Engineer: The target is the penicillinase repressor from Mucilaginibacter.

Target sequence: MVTPQYRSSKSRITNQQENWDRINTQILEYIKSVNEAKDAETLWFGMKDQGSNMSISSFNTRLKKLVEAGLIEKISQRYNKHFYRITLEA

Starting minibinder: FHGMSLEEIKRFFLNKLAELRRRGAAEENYEELIELLNDYMDQMVDLQYEAEDEDGGEEMYAELDKIYAQHFDLLRRVQAAHEAANQ

This is the structural model for those sequences.
């Protein structure tokens, strides 16, 4: 059920939406490979090392989507710092 | 940000950036600067998140990318100064 196959009532499916879905999968796979909590900057630099050219703000928007989908966990600390790790499957 | 145009939103965040740049140059409380920068950056991500669901939201998304990058640059510099001060 992780495949994005149905249309949301919030928006229409577009080429841009399909592109975002592919990018979200790439990020999820990277976070799985790290397998520990890291802040967004660390994850973003790690993906840049693998050839990603995504902006940091787009990366953070993708992280928000993945947290809301339940695929990664957000751990918040002082000074509004956030860390992310893969969600354990139920 | 209900009722604000894209240009009003841009002006809001650019004004905040200018304020935080001045406070960083004055070497004020680095922990507070980091907190505020992260807060404004979170707000811009929230706006980008909502823009993906709106017709024509691509311009909002792209403009926020630019302003976010400027906040991120300042955050990195403030974090480095904070670490240097703590040794």
């Amino acid at each position: 059920m992780v495949t994005p196959q149905y249309r949301s009532s919030k928006s229409r499916i577009t080429n841009q939406q399909e592109n975002w879905d592919r990018i979200n999968t790439q990020i999820l796979e990277y976070i799985k490979s790290v397998n520990e909590a890291k802040d967004a900057e660390t994850l973003w630099f790690g993906m840049k090392d693998q050839g990603s050219n995504m902006s940091i703000s787009s990366f953070n928007t993708r992280l928000k989507k993945l947290v809301e989908a339940g695929l990664i966990e957000k751990i918040s600390q002082r000074y509004n710092k956030h860390f992310y790790r893969i969600t354990l499957e139920a | 940000f209900h009722g604000m145009s894209l240009e009003e939103i841009k002006r809001f965040f650019l004004n905040k950036l200018a304020e935080l740049r001045r406070r960083g140059a004055a070497e004020e409380n680095y922990e507070e600067l980091i907190e505020l920068l992260n807060d404004y950056m979170d707000q811009m991500v929230d706006l980008q998140y909502e823009a993906e669901d709106e017709d024509g939201g691509e311009e909002m998304y792209a403009e926020l990318d630019k302003i976010y990058a400027q906040h991120f640059d300042l955050l990195r510099r403030v974090q480095a100064a904070h670490e240097a001060a703590n040794q």

Analyst: All structures and binding outcomes here are computed, and none has been checked by experiment.

Engineer: What does the first step, E35D/N38L/D42R, do?

Analyst: It is predicted to destabilize the complex severely. In the starting binder, Glu35 and Asn38 lie against the target's Tyr79 and Asn80, with hydrogen bonds involving backbone atoms, while Asp42 hydrogen-bonds to target His82. The variant cannot be placed reliably. Removing a polar amide and reversing a charge could both hurt, but their effects cannot be separated. The start remains the baseline.

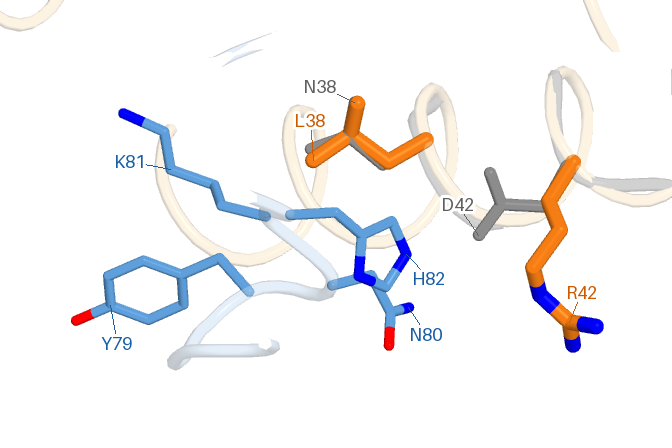
N38L/D42R laid onto the earlier pose, with old side chains gray, new ones orange, and target Tyr79, Asn80, Lys81 and His82 blue. Each close-up shows one of several predicted models, with close polar atoms joined by dashes; the text goes by what most predictions agree on, which may be fewer bonds.

Engineer: How about N38M/V45Y/Q48N?

Analyst: It scores far below the baseline. Besides Asn38's bond to the target backbone, it disturbs Val45, which nestles against target Asn60, Thr61 and Lys64, and Gln48, which hydrogen-bonds to target Ser57 and Thr61. The new arrangement is too uncertain to show which contacts survive.

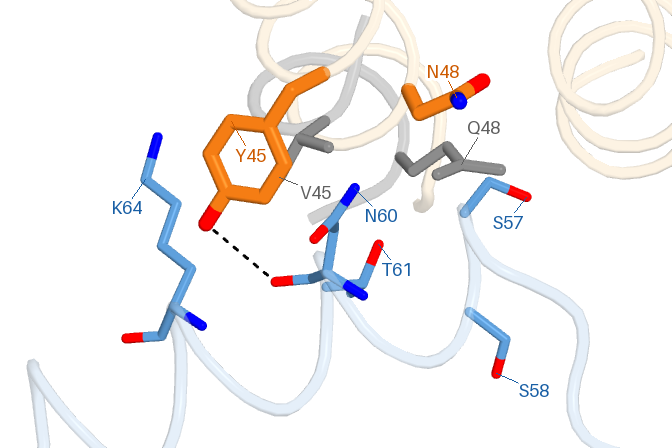
V45Y/Q48N near target Ser57, Asn60, Thr61 and Lys64.

Engineer: And V45Y alone?

Analyst: It is predicted to be highly damaging, again with no dependable placement. Valine's snug site probably lacks room for an aromatic ring. This edit could account for the previous result, though that does not clear the other two.

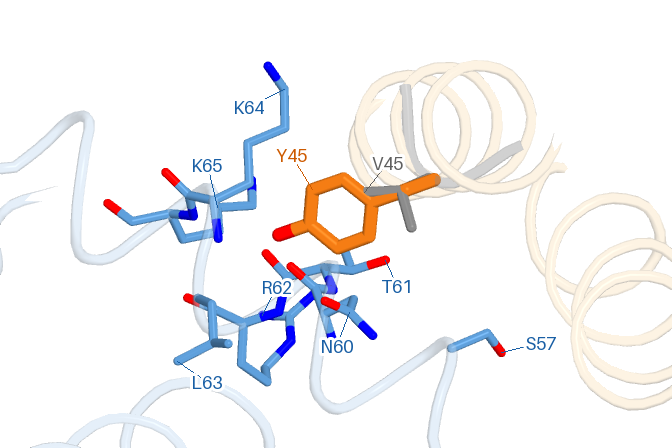
V45Y laid onto the earlier pose beside target Asn60, Thr61 and Lys64.

Engineer: What happens with E52S?

Analyst: It is predicted to be tolerated, with about the same standing, so the baseline stays. Binder Glu52 rests against target Trp20 and forms salt bridges with Arg62 and Lys65. Serine makes no lasting contact, and binder Gln48 also loses its bond to target Thr61. These interactions look useful but seem dispensable here.

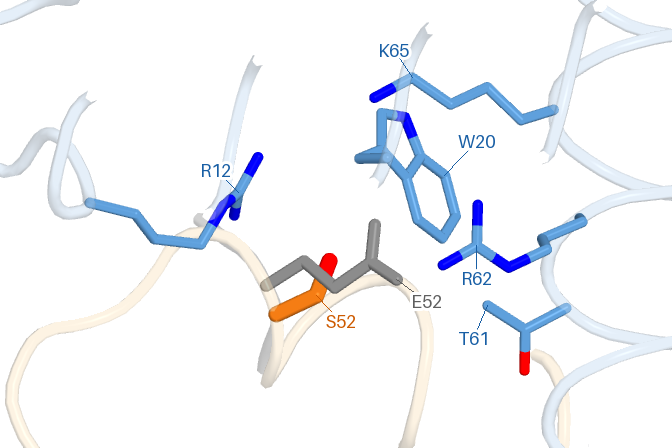
E52S with target Trp20, Thr61, Arg62 and Lys65.

Engineer: What about E31F/Q48Y/Y61L?

Analyst: It is a much poorer predicted binder. In the baseline, Glu31 hydrogen-bonds to target Tyr79, Gln48 to target Ser57 and Thr61, and Tyr61 to target Ser58. Phenylalanine and leucine side chains cannot make such bonds, and tyrosine is much bulkier than glutamine. Any of these could matter, since the variant has no clear docking position.

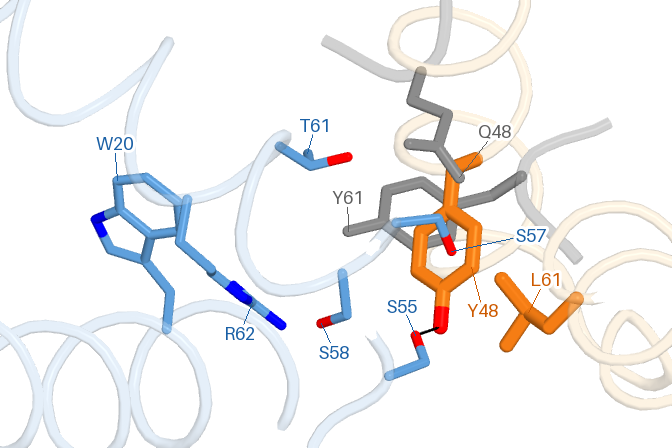
Q48Y/Y61L near target Ser57, Ser58 and Thr61.

Engineer: And Y49W/D53Y/Y61W?

Analyst: It comes out far behind in the prediction. Binder Tyr49 lies across target Thr61, Lys64, Lys65 and Glu68, binder Tyr61 meets target Ser58, and Asp53 has no regular partner. Three larger side chains may crowd this face, but there is no trustworthy structure to confirm it.

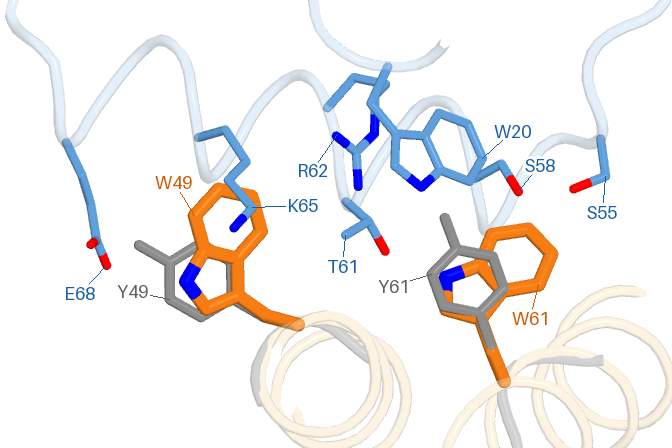
Y49W/Y61W laid onto the earlier pose near target Ser58, Thr61, Lys65 and Glu68.

Engineer: What does Y49K do by itself?

Analyst: It is predicted to destabilize the complex greatly, leaving the binder's position unresolved. Lysine would bring a positive charge to where tyrosine meets target Lys64 and Lys65, so repulsion is a plausible cause.

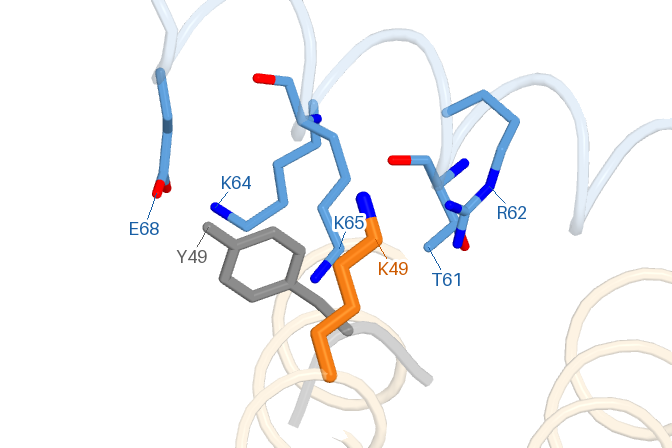
Y49K laid onto the earlier pose beside target Lys64, Lys65 and Glu68.

Engineer: How does V45A fare?

Analyst: It scores below the baseline. Where valine fits against target Asn60, Thr61 and Lys64, alanine only grazes Thr61, and the binder shifts. Its Arg76, Gln79 and Glu83 gain contacts with target Glu41, Asn80 and Tyr79, respectively. Meanwhile Glu31 loses its packing against target Tyr79, Gln48 its bond to target Thr61, and Glu52 its bridge to target Arg62. Alanine seems too small for this site and tyrosine too large.

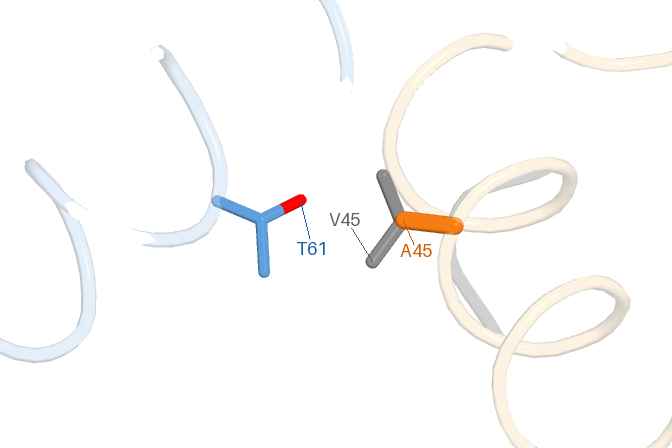
V45A beside target Thr61, with the old binder laid onto the new pose.

Engineer: What about D53H?

Analyst: It is predicted to be very damaging. Binder Asp53 has no persistent target contact and the variant has no reliable placement, so contacts do not explain this. A negative charge may be useful near the target's lysines.

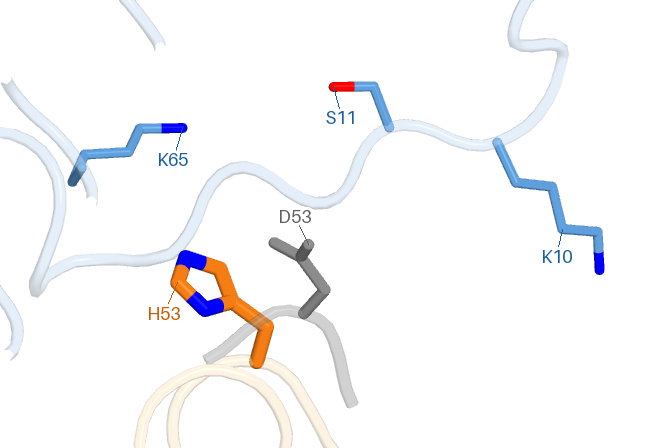
D53H with target Lys10, Ser11 and Lys65.

Engineer: And Y61S?

Analyst: It falls far behind in the prediction, with no settled binding position. Tyr61, on the binder's third helix, both presses against target Ser58 and hydrogen-bonds to it. Serine keeps a hydroxyl but probably lacks the reach and surface to do either.

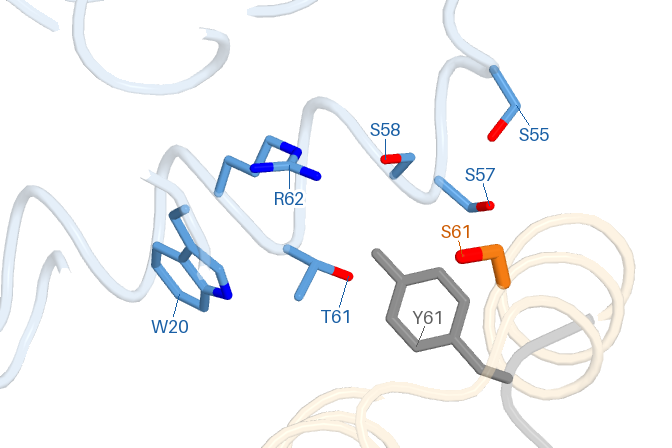
Y61S near target Ser55, Ser57 and Ser58.

Engineer: What does G24F do?

Analyst: It comes out ahead in the prediction and becomes the baseline. Neither glycine nor phenylalanine at this position in the binder's first helix makes steady contact with the target, so the interface offers no explanation. Replacing a flexible glycine might firm up the binder's own fold.

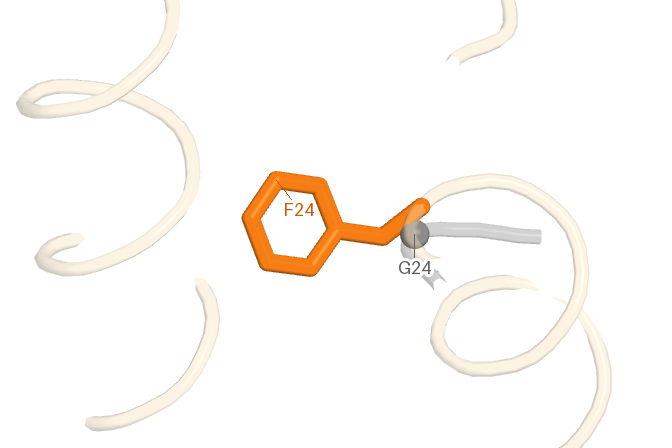
G24F, with no target residue close enough to draw.

Engineer: With Phe24 in place, how does I34M fare?

Analyst: It is predicted to stabilize the complex and is carried forward. On the binder's second helix, both isoleucine and methionine lean against target Tyr79. The partner is unchanged, but the longer, more flexible methionine may fit the ring better.

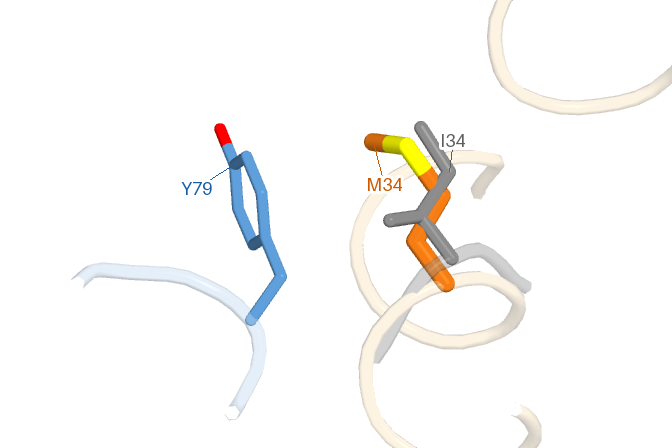
I34M beside target Tyr79.

Engineer: What about E31F/E35W/Q48N?

Analyst: It scores far below the baseline. Binder Phe31 still touches target Tyr79 but loses glutamate's hydrogen bond. Trp35 lies against target Tyr79 and Asn80 without the earlier backbone bond, and the shorter Asn48 reaches target Ser57 but not Thr61. Binder Tyr61 also loses its bond to target Ser58, although binder His82 gains one to target Tyr79. Lost hydrogen bonding is a likely cause, with no single edit isolated.

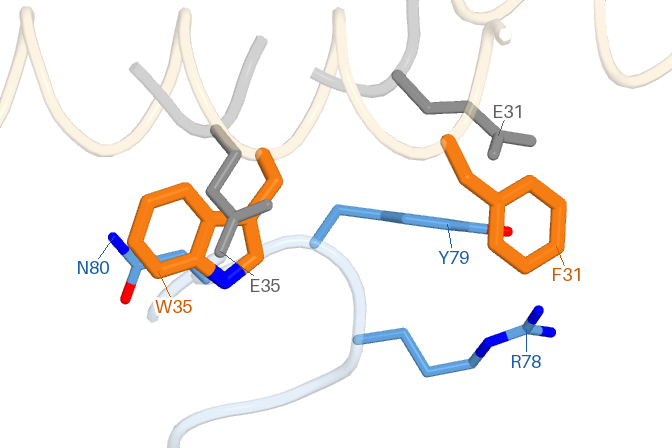
E31F/E35W near target Arg78, Tyr79 and Asn80.

Engineer: And D55E?

Analyst: It comes out about level in the prediction and is not kept. This binder loop position retains its charge, and neither side chain engages the target consistently.

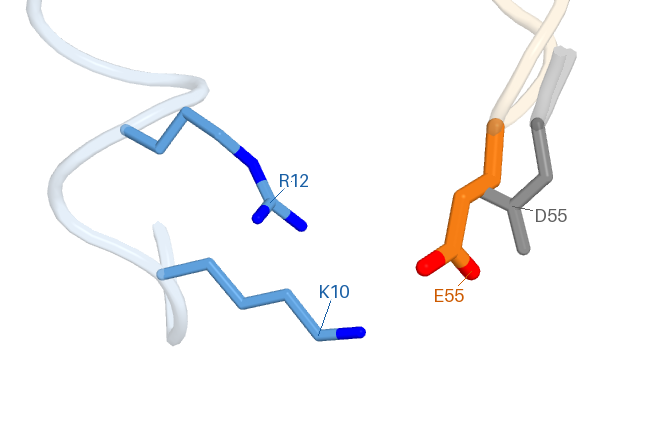
D55E with target Lys10 and Arg12.

Engineer: How does E35T/Y49A/H82F compare?

Analyst: It is a better predicted binder, and all three edits join the baseline. Thr35 stays against target Tyr79 but drops the backbone bond to Asn80. Binder Phe82 settles against target Tyr79, which histidine only brushes. Ala49 keeps contact with target Lys64 alone, giving up tyrosine's wider coverage and its hydrogen bond to target Glu68. Elsewhere, binder Asp42 gains a bond to target Asn80, and Asp53 a salt bridge to target Lys65.

The aromatic packing and new polar contacts may outweigh the losses, but no edit can take the credit alone. A ring at binder position 49 is dispensable in this setting, which suggests that the trouble with Y49K lies in the lysine.

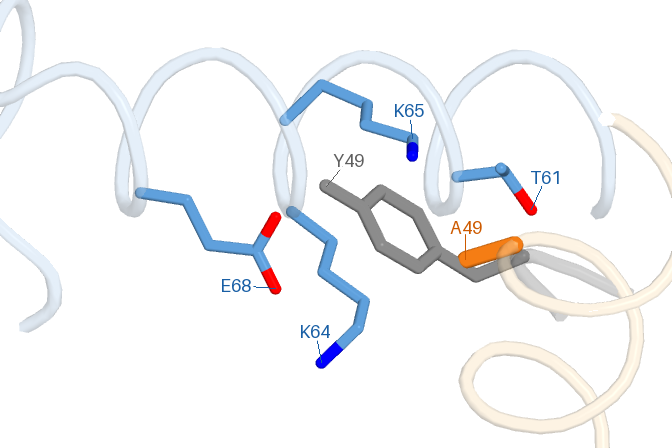
Y49A near target Thr61, Lys64, Lys65 and Glu68.

Engineer: What does T35I do from there?

Analyst: It is predicted to be tolerated, without clear gain, so Thr35 stays. Both branched side chains sit against target Tyr79, suggesting that threonine's hydroxyl matters little.

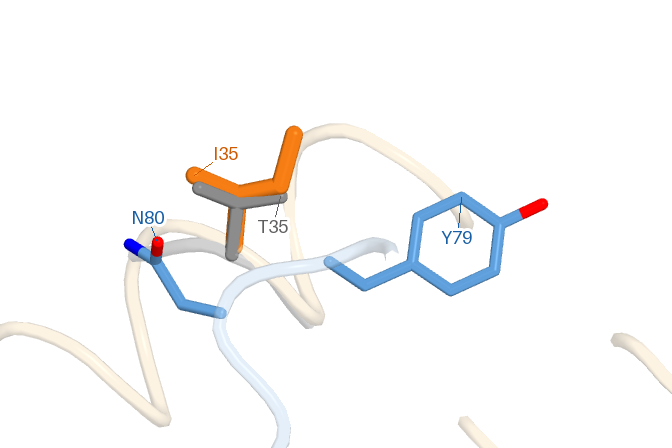
T35I beside target Tyr79 and Asn80.

Engineer: Which design is best overall?

Analyst: The one carrying G24F/I34M/E35T/Y49A/H82F, a far better predicted binder than the start.

Its sequence: FHGMSLEEIKRFFLNKLAELRRRFAAEENYEELMTLLNDYMDQMVDLQAEAEDEDGGEEMYAELDKIYAQHFDLLRRVQAAFEAANQ

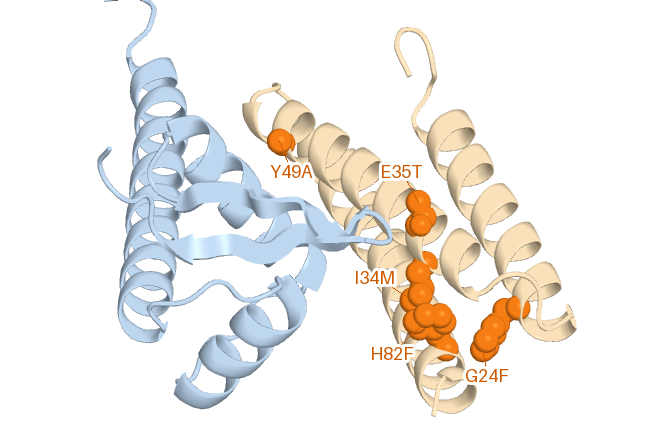
The whole final complex, with the target pale blue, the binder pale orange, and side chains that differ from the start as orange spheres.

Engineer: So what does this target want from a binder?

Analyst: The predictions favor an interface built on the binder's second and third helices. Single edits give the clearest support for a medium-sized hydrophobic Val45 against target Asn60, Thr61 and Lys64, a long, hydroxyl-bearing Tyr61 at target Ser58, and an acidic Asp53 near target Lys65. Around target Tyr79, they favor packing from binder Met34, alongside Phe82 and threonine or isoleucine at 35. Away from the interface, phenylalanine is preferred to glycine at 24.

The best design also keeps hydrogen bonds from its Glu31, Asn38, Asp42 and Gln48, though these are only edited in combination. Other modeled contacts go untested: binder Asp46 and Arg76 pair with target Lys64 and Glu41, Asp65 bonds to target Ser55 and Ser57, and Tyr68 and Phe72 cover target Ile56.

Binder positions 52 and 55 allow some change, and 49 can be small in the final combination. The predictions argue against a very bulky or tiny residue at 45, lysine at 49, histidine at 53, serine at 61, and replacing several hydrogen-bonding side chains at once.